# Mutational analysis of an antibody Fv against an archaeal DUF192 domain-containing protein

Target, DUF192 domain-containing protein from Archaea: MPHILKYNGMAIAENIEFARTVVSQTLGLMFRRHIPPGYAMVFVLRKPSSVNVHMLFMRFPIDVIFLNNEKKIAGLSRLNPWTGHKAMKNIKYVIETHAGSIERYDLSIGGQMEFEDI

Starting antibody Fv, VH and VL: VH: EVKLVESGGGLVKPGGSLKLSCAASGFTFGGSVMSWVRQTPEKRLEWVVSISKFGGTAYLDSVKGRFTVSRDNARNILYLQMTSLRSEDTAMYFCARLYLTMGDDLIFTDVWGAGTSVTVSS VL: DVLMTQTPLSLPVSLGDQASISCRSSQTLHENAPFNLLDWFLQKPGQSPKLLIYKVSNRASGVPDRFSGSGSGTDFTLKISRVEAEDLGVYYCFQMGQIPFTFGGGTKLEIK

Here is the predicted structure of the unmutated complex.
Amino acid sequence: MPHILKYNGMAIAENIEFARTVVSQTLGLMFRRHIPPGYAMVFVLRKPSSVNVHMLFMRFPIDVIFLNNEKKIAGLSRLNPWTGHKAMKNIKYVIETHAGSIERYDLSIGGQMEFEDI
Amino acid sequence: EVKLVESGGGLVKPGGSLKLSCAASGFTFGGSVMSWVRQTPEKRLEWVVSISKFGGTAYLDSVKGRFTVSRDNARNILYLQMTSLRSEDTAMYFCARLYLTMGDDLIFTDVWGAGTSVTVSS
Amino acid sequence: DVLMTQTPLSLPVSLGDQASISCRSSQTLHENAPFNLLDWFLQKPGQSPKLLIYKVSNRASGVPDRFSGSGSGTDFTLKISRVEAEDLGVYYCFQMGQIPFTFGGGTKLEIK
């Protein structure tokens, strides 16, 4: 079965790259010219941690979804290339996806994301 | 000690191919951004390509489509596959690490190998 | 592409002299960036380049305080307050504000 990222029964990404990391940095999409439709990168930390997301060497804006250990949305941000930055505490997962996803899927703080861990 | 060692250079005819390697030690290779930088016989430095820890790449336009960077994080090796080589590709090729931390805004190219020589000549 | 122009191409000095090297970019390195990714390298004969200054003005580890960097916009300067023999070689500026990343053409610091 392909991995699917769901929110309120909606599939919001079906082209998922997982990254396991203990780092507090998330520069997963740097240098890329674009991402395909339905794409998300999901960072899986070993335990809830402080994370920083910044946009150095990024070529396009993205939406970032911060999840706690229960996969509930703890933070949402649209980050622009170069100047974008967001830091959050107690984060287990970071999702980087297409700019506009927050509005398209009506994502909100406290909402539940559904996906299988790797 | 952080160390980068390039190999695979040599003499090749125009249109030929070479594959360069860079063996890394003394740091977490899989967590680093890596680059190839070349120095022409005229001593000009040219950035050639960078690869992120997650496989994003950016190339100098003149090598795009001819050069392919890759990395083997299990073996700590950075590669540069060069094809359709031209005389203007003649250079010393250096492997370099881009050190990057988000919390302290430390962003710099701190470690270079000694280089491997590529000569493209008829 | 951002063209980096270094002047002078050659800088003859006596030991103990002050030295100043200019690097000018054809455009701002990155609009709205919180800092400029402008680095300086020294390449001694037979060696690979070594980092001296990063982010315009920050000395790399082990670099003596006689080296200083400054600048903003499109104009950047490396200064050496008193040149020592170990400072001789070719200096390059380098920008990572825009892809492709680009080097200046180099400035050779040499004895008169």
């Amino acid at each position: 079965m392909p991995h699917i990222l769901k929110y309120n029964g909606m599939a919001i990404a079906e082209n998922i790259e997982f990254a396991r990391t203990v780092v507090s940095q998330t520069l997963g999409l740097m240098f890329r010219r674009h991402i395909p439709p339905g794409y998300a990168m999901v960072f899986v930390l070993r335990k809830p941690s402080s994370v920083n997301v910044h946009m150095l060497f990024m070529r396009f804006p993205i939406d970032v979804i911060f999840l706690n250990n229960e996969k509930k949305i703890a933070g949402l941000s649209r980050l622009n290339p170069w100047t974008g930055h967001k830091a959050m505490k107690n984060i287990k997962y970071v999702i980087e996806t297409h700019a506009g996803s927050i509005e398209r899927y009506d994502l909100s703080i406290g909402g539940q994301m559904e996906f299988e861990d790797i | 000690e952080v160390k980068l060692v390039e190999s695979g250079g040599g003499l090749v005819k125009p249109g030929g191919s070479l594959k360069l390697s860079c063996a890394a030690s003394g740091f977490t290779f899989g967590g680093s951004v890596m680059s190839w930088v070349r120095q022409t016989p005229e001593k000009r430095l040219e950035w050639v390509v960078s690869i992120s820890k997650f496989g994003g790449t950016a190339y100098l336009d003149s090598v795009k489509g001819r050069f392919t960077v890759s990395r083997d994080n299990a073996r700590n090796i950075l590669y540069l596959q060069m094809t359709s080589l031209r005389s203007e590709d003649t250079a010393m090729y250096f492997c370099a690490r881009l050190y990057l931390t988000m919390g302290d805004d430390l962003i710099f190219t701190d470690v270079w190998g000694a280089g491997t020589s590529v000569t493209v000549s008829s | 592409d951002v063209l980096m122009t270094q002047t002078p191409l050659s800088l003859p000095v006596s030991l103990g002299d002050q030295a100043s090297i200019s690097c000018r970019s054809s455009q701002t390195l990155h609009e709205n960036a919180p800092f400029n990714l402008l680095d300086w390298f020294l390449q001694k004969p037979g060696q690979s380049p070594k980092l001296l200054i990063y982010k315009v003005s920050n000395r790399a580890s082990g670099v003596p305080d006689r080296f200083s960097g400054s600048g903003s916009g499109t104009d950047f300067t490396l200064k050496i307050s008193r040149v020592e023999a170990e400072d001789l070689g070719v200096y390059y500026c380098f920008q990572m504000g825009q892809i492709p990343f680009t080097f200046g053409g180099g400035t050779k610091l040499e004895i008169k």

The site on the target combines strand residues (E17, A19, M41, F43, N52 and H54) with loop residues (T21, S24, Q25, L27, G28, M30, F31, R32, R33, L56, F57, R59 and W82). Much of it is greasy and aromatic, but arginines and a few polar side chains border the nonpolar patches. Binder residues are numbered sequentially along each chain.

In the starting design, VH covers most of this surface. From CDR-H1 and CDR-H2, V33, S50, S52 and A58 lie against target F31, while F54 reaches A19, G28, M41 and F43 and makes a backbone hydrogen bond to R32. In CDR-H3, L98 meets F57, L100 meets L27, M102 meets H54 and I107 meets L56. VL adds H30 and L37 at W82, F35 at L56, and I99 and F101 at F31.

Every structure and every binding effect described here is computed; nothing has been measured. Each mutant is compared with the reference, the best design so far.

## 1. F54H in VH with M96D in VL

The first mutant combines F54H in CDR-H2 with M96D in CDR-L3. Together they are expected to hurt binding badly, and the starting design remains the reference. F54 fills a nonpolar area around target A19, G28, M41 and F43, while M96 only grazes F57 and W82. Neither replacement is placed with confidence by the model. Histidine is smaller and more polar than phenylalanine, and aspartate brings charge towards aromatic residues, so both changes may contribute; the pair cannot be separated.

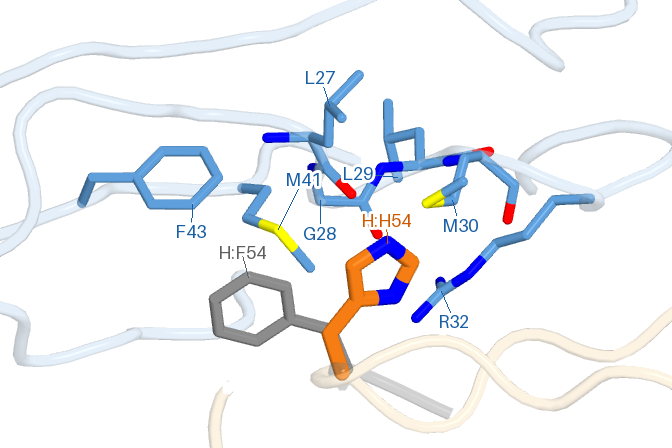
VH F54H near target residues L27, G28, L29, M30, R32, M41 and F43, with the old side chain in gray, the new one in orange and the target in blue; the mutant is laid onto the earlier design's pose. Only one of the repeated predictions is pictured each time, with dashes for its possible hydrogen bonds; the text follows the consensus of the predictions, so the two can differ.

## 2. F54Y, T57A and T101S in VH

This mutant carries F54Y and T57A in CDR-H2 and T101S in CDR-H3. The combination is expected to help, and it becomes the reference. Y54 still packs against target A19, G28 and F43, although the contact with M41 and the backbone hydrogen bond to R32 are absent from this model. A57 and S101 keep only light contacts, with F31 and Q25 respectively. Elsewhere, M102 gains L56 as VL F35 loses it. Tyrosine probably suits position 54 because it keeps a large aromatic ring, but the contacts do not show which mutation brings the predicted gain.

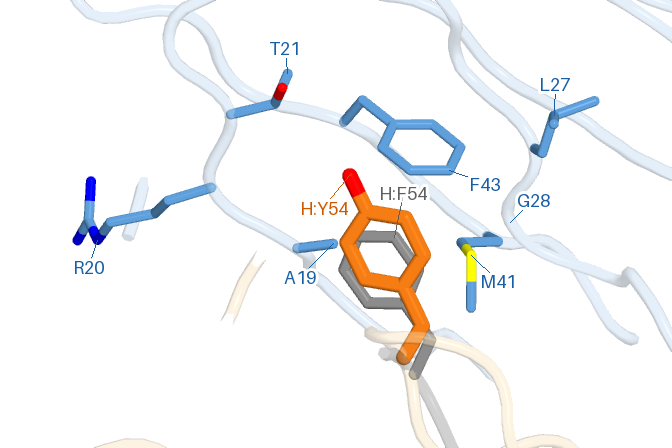
VH F54Y near target residues A19, R20, T21, L27, G28, M41 and F43.

## 3. G97S in VL

G97S adds a small polar side chain in CDR-L3. On its own it is expected to hurt severely, so the reference stands. In the reference, G97 has only a slight contact with target W82; for S97 the model offers no placement it trusts. Serine is larger than glycine, and the likeliest inference is that this tight spot has little room for even a small side chain.

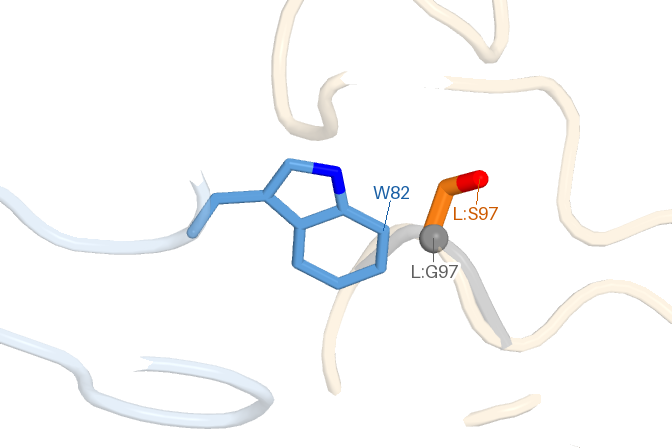
VL G97S near target residue W82, with the mutant laid onto the earlier design's pose.

## 4. L100I in VH

L100I exchanges one nonpolar side chain for another of the same size but different branching, in CDR-H3. Predicted binding falls sharply, and the reference is kept. L100 lightly touches target L27, M30, L56 and F57, whereas the model is unsure where I100 belongs. Both residues are greasy, so polarity cannot be the cause. A sensitivity to side-chain shape is possible, but the contacts do not establish it.

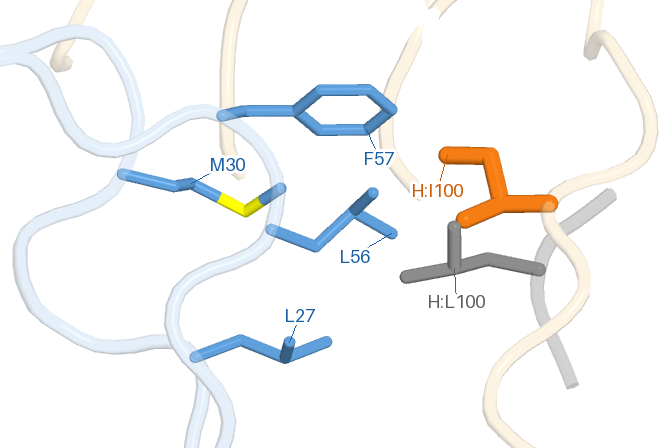
VH L100I near target residues L27, M30, L56 and F57.

## 5. D104K in VH

D104K reverses a charge in CDR-H3, replacing an acid with a base. The mutant is expected to bind far less well than the reference, which is retained. D104 has no steady contact with the target, and K104 has no reliable position in the model. No lost contact therefore accounts for the result. It does show that a residue away from the direct interface can still matter to the prediction.

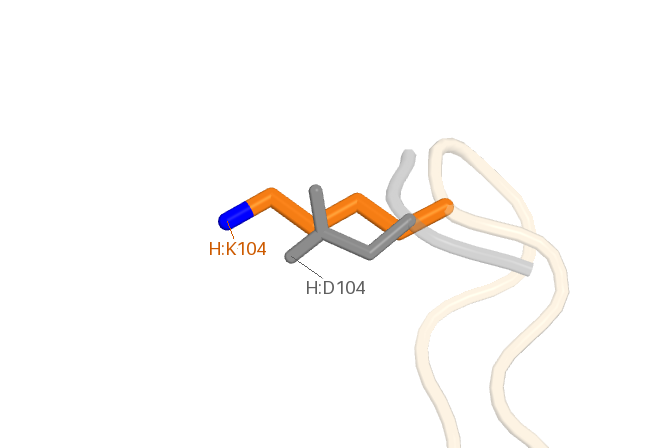
VH D104K, with the mutant laid onto the earlier design's pose and no target residue close enough to be drawn.

## 6. M102I in VH with H30G and Q98P in VL

Here M102I in CDR-H3 is joined by H30G in CDR-L1 and Q98P in CDR-L3. A large loss of binding is predicted, leaving the reference as it was. M102 packs against target H54 and L56, and its backbone hydrogen-bonds to Q25; H30 packs against W82. Q98 has no steady target contact. All three new residues lack a dependable placement. Glycine removes the whole side chain that covers W82, a plausible source of loss, but the blame cannot be divided among the three mutations.

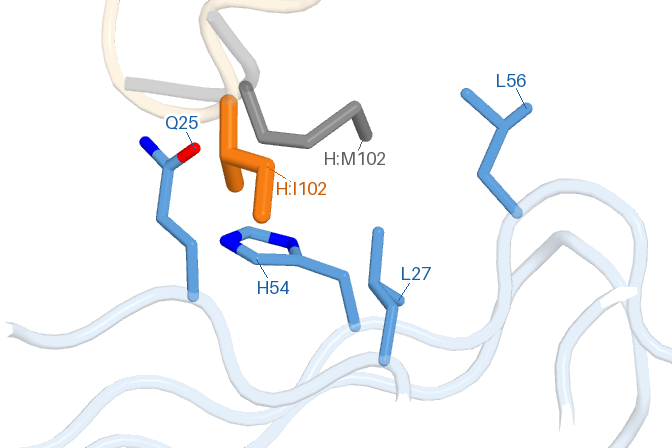
VH M102I near target residues Q25, L27, H54 and L56, with the mutant laid onto the earlier design's pose.

## 7. S52L in VH

S52L puts a bulky nonpolar side chain in CDR-H2. The mutation is expected to hurt greatly, and the reference does not change. S52 already sits against target M30 and F31, so leucine might seem a natural partner for them. The model, however, cannot place L52 with confidence. Since leucine matches the greasy neighbors in polarity, its larger size is the more likely problem.

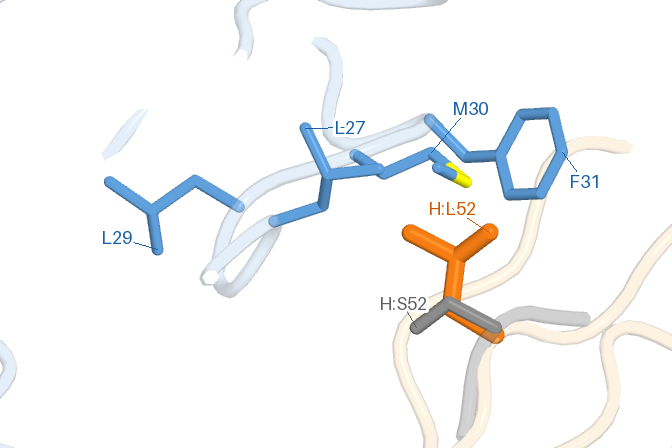
VH S52L near target residues L27, L29, M30 and F31, with the mutant laid onto the earlier design's pose.

## 8. S50R and G103Y in VH

This mutant pairs S50R in CDR-H2 with G103Y in CDR-H3. It is predicted to bind much more weakly, and the reference remains in place. S50 normally packs against target F31, and G103 grazes Q25. In the mutant, R50 instead forms a salt bridge with target D106, while Y103 lightly touches target R78 and E103. The whole binder takes a different pose. Both new side chains are much larger than those they replace, which may disfavor the original arrangement, though neither can be singled out.

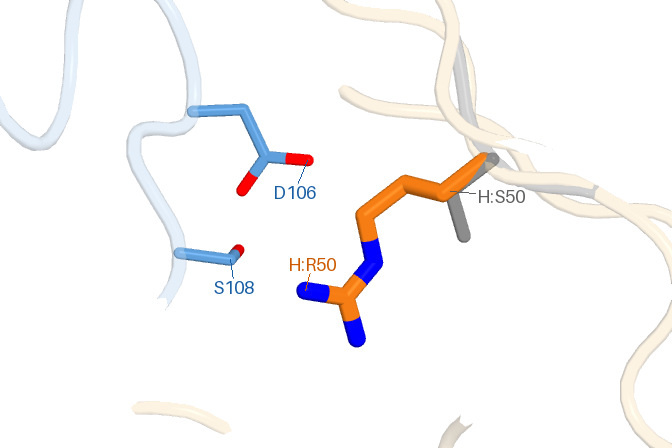
VH S50R near target residues D106 and S108, with the old binder laid onto the new pose.

## 9. G103D in VH

G103D introduces a short acidic side chain in CDR-H3. Alone, it is expected to help, and the mutant becomes the new reference. G103 has only a light contact with target Q25; D103 packs against Q25 and hydrogen-bonds to it. The gain probably reflects this polar pairing, which glycine, having no side chain, cannot offer.

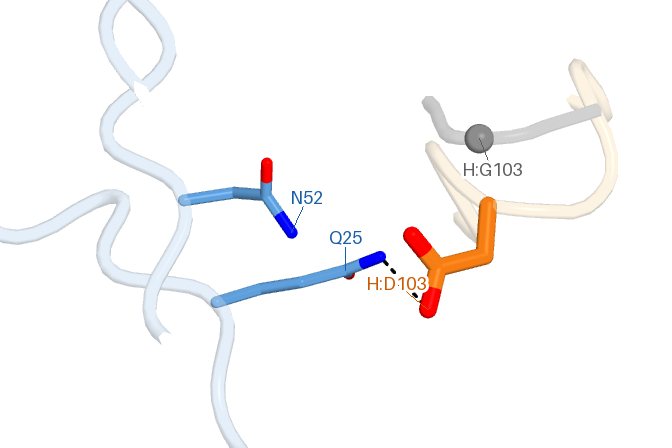
VH G103D near target residues Q25 and N52.

## 10. S50T and L98K in VH with F101E in VL

Three mutations are combined: S50T in CDR-H2, L98K in CDR-H3 and F101E in CDR-L3. The mutant is expected to fare far worse, so the reference holds. S50 packs against target F31, L98 against F57, and F101 against both. None of the replacements settles into a trusted position. Lysine and glutamate put charges where greasy side chains met aromatic ones, a likely cause of loss, but the effect of each mutation, including the milder S50T, remains unresolved.

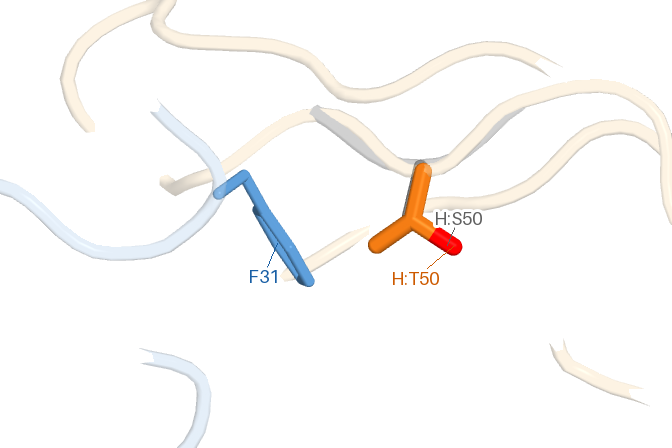
VH S50T near target residue F31, with the mutant laid onto the earlier design's pose.

## 11. N32K in VL

N32K places a longer, positively charged side chain in CDR-L1. Predicted binding is essentially unchanged, and the mutation is not carried forward. N32 has only a slight contact with target T83, and K32 has no steady contact at all. Little is lost because little was there, which suggests an edge position that tolerates the change.

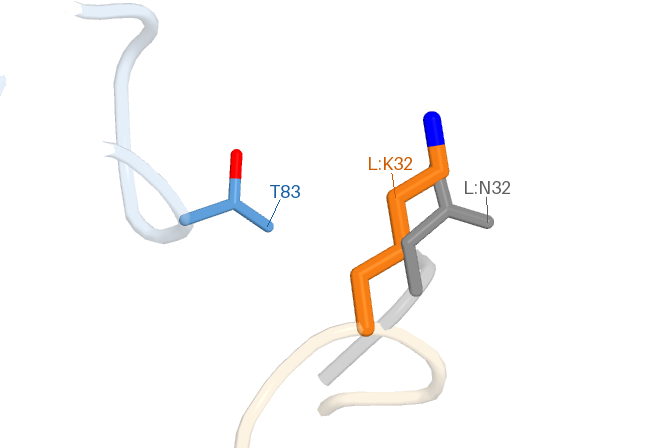
VL N32K near target residue T83.

## 12. L100I in VH with N32K in VL

L100I in CDR-H3 is now combined with N32K in CDR-L1, on a reference that carries D103. The pair is expected to help, and both mutations enter the new reference. L100 packs against target L56; I100 packs against L56 and F57. K32 again has no steady contact. N32K alone makes almost no predicted difference to this same reference, so the gain depends on I100, either by itself or together with K32. The added nonpolar contact with F57 may contribute. Why L100I hurts in the earlier background is not explained by the contacts.

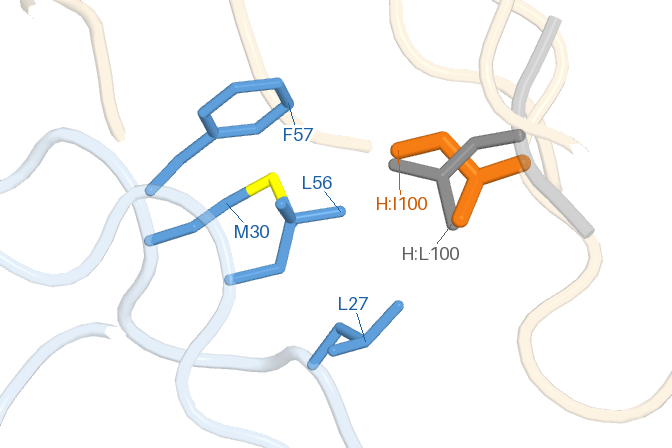
VH L100I near target residues L27, M30, L56 and F57.

## 13. M102N in VH

M102N replaces a long, nonpolar side chain in CDR-H3 with a shorter, polar one. Binding is predicted to suffer heavily, and the reference is unchanged. M102 packs against target Q25, H54 and L56, and its backbone hydrogen-bonds to Q25. N102 is not confidently placed. Asparagine probably cannot replace methionine's greasy reach, and here no second mutation clouds the result.

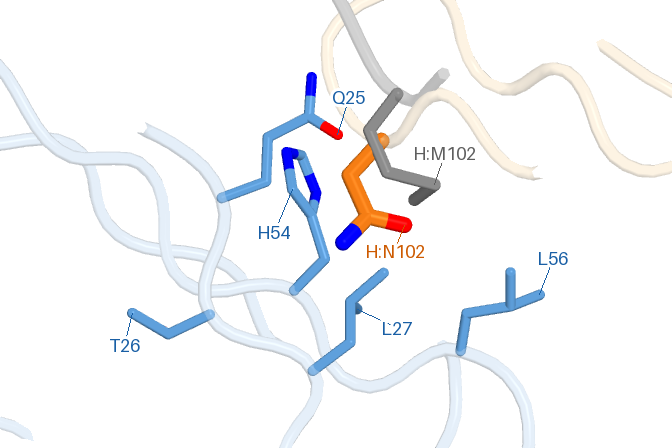
VH M102N near target residues Q25, T26, L27, H54 and L56, with the mutant laid onto the earlier design's pose.

## 14. H30S and A33S in VL

Two serines enter CDR-L1 through H30S and A33S. The mutant is expected to do far worse than the reference, which is kept. H30 packs against target W82; S30 loses that contact, while S33 takes up W82 in place of an alanine that had no steady contact. In VH, V33 gains M30 and I100 gains L27. The smaller serine may cover W82 less well than histidine, but the contacts do not account for so large a predicted loss.

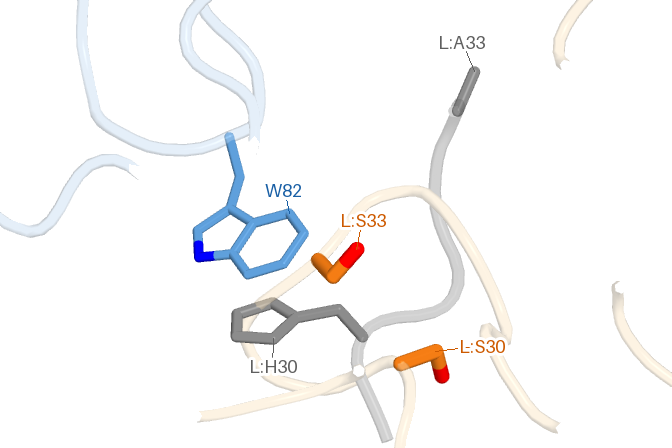
VL H30S and A33S near target residue W82, with the old binder laid onto the new pose.

## 15. G56D and S101T in VH with L37M in VL

This mutant joins G56D in CDR-H2, S101T in CDR-H3 and L37M in CDR-L1. A severe loss is predicted, and the reference stays. G56 lightly touches target M30, F31 and R32, S101 grazes Q25, and L37 packs against F57. The model places none of the new residues with assurance. Aspartate adds both size and charge where glycine had no side chain, which may be unwelcome beside M30 and F31, but the three effects cannot be told apart.

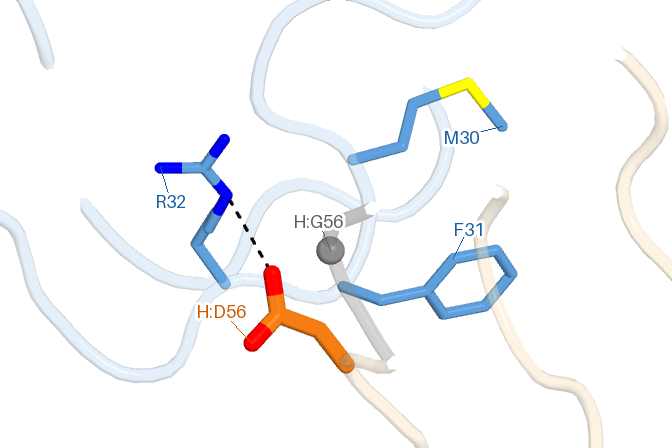
VH G56D near target residues M30, F31 and R32.

## 16. S52G and A57R in VH

S52G and A57R both fall in CDR-H2. Together they are expected to hurt, plainly though less drastically than many other mutants, and the reference is retained. S52 packs against target M30 and F31, whereas G52 only skims them. A57 lightly touches F31; R57 does the same and also comes near R59. The lost serine side chain and the like charges of the two arginines are both possible causes.

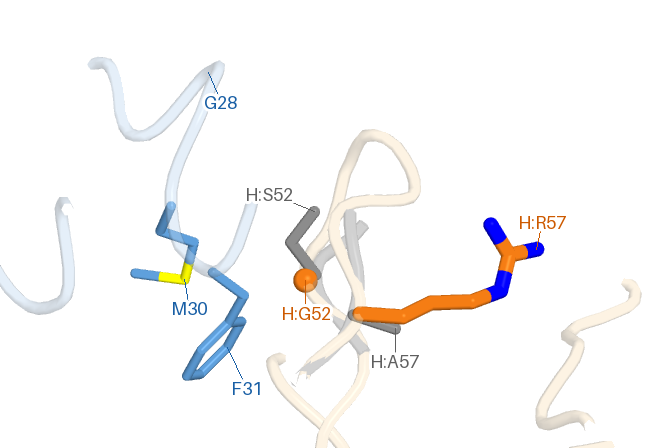
VH S52G and A57R near target residues G28, M30 and F31.

## The final design

The last reference, the mutant from section 12, is the best design overall. It is predicted to bind far better than the starting design, through an interface modelled with moderate confidence. It carries F54Y, T57A, L100I, T101S and G103D in VH, and N32K in VL.

Final antibody Fv, VH and VL: VH: EVKLVESGGGLVKPGGSLKLSCAASGFTFGGSVMSWVRQTPEKRLEWVVSISKYGGAAYLDSVKGRFTVSRDNARNILYLQMTSLRSEDTAMYFCARLYISMDDDLIFTDVWGAGTSVTVSS VL: DVLMTQTPLSLPVSLGDQASISCRSSQTLHEKAPFNLLDWFLQKPGQSPKLLIYKVSNRASGVPDRFSGSGSGTDFTLKISRVEAEDLGVYYCFQMGQIPFTFGGGTKLEIK

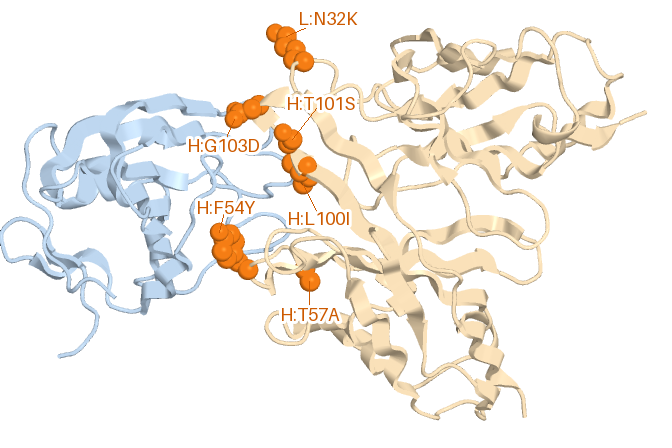
The whole final complex, with the target in pale blue, the binder in pale orange and the side chains that differ from the starting design as orange spheres.

## What this target wants from a binder

The predictions favor a largely nonpolar VH surface with a few well-placed polar groups. At position 54, a large aromatic side chain suits the pocket formed by target A19, G28, M41 and F43; tyrosine belongs to a favored combination, histidine to a disfavored one. Around target M30 and F31, small residues at 50 and 52 look safest. Leucine at 52 is disfavored on its own, while the evidence against glycine there, and against arginine or threonine at 50, comes only from combinations.

In CDR-H3, the predictions favor methionine at 102, beside target H54 and L56, and aspartate at 103, where it can hydrogen-bond to Q25. Isoleucine at 100 is favored only in the later background, so its value depends on context. Position 104 is best left acidic: lysine is strongly disfavored despite the lack of a direct contact.

In VL, the predictions favor keeping histidine at 30 against W82 and glycine at 97, while position 32 tolerates lysine. L98 in VH and L37 and F101 in VL supply greasy contacts to F57, and F101 also covers F31; mutants that change them do badly, but always alongside other mutations. Overall, the things to avoid are bulk in the tight spots, charge against the aromatic patch, and the loss of side chains that cover W82 or L56.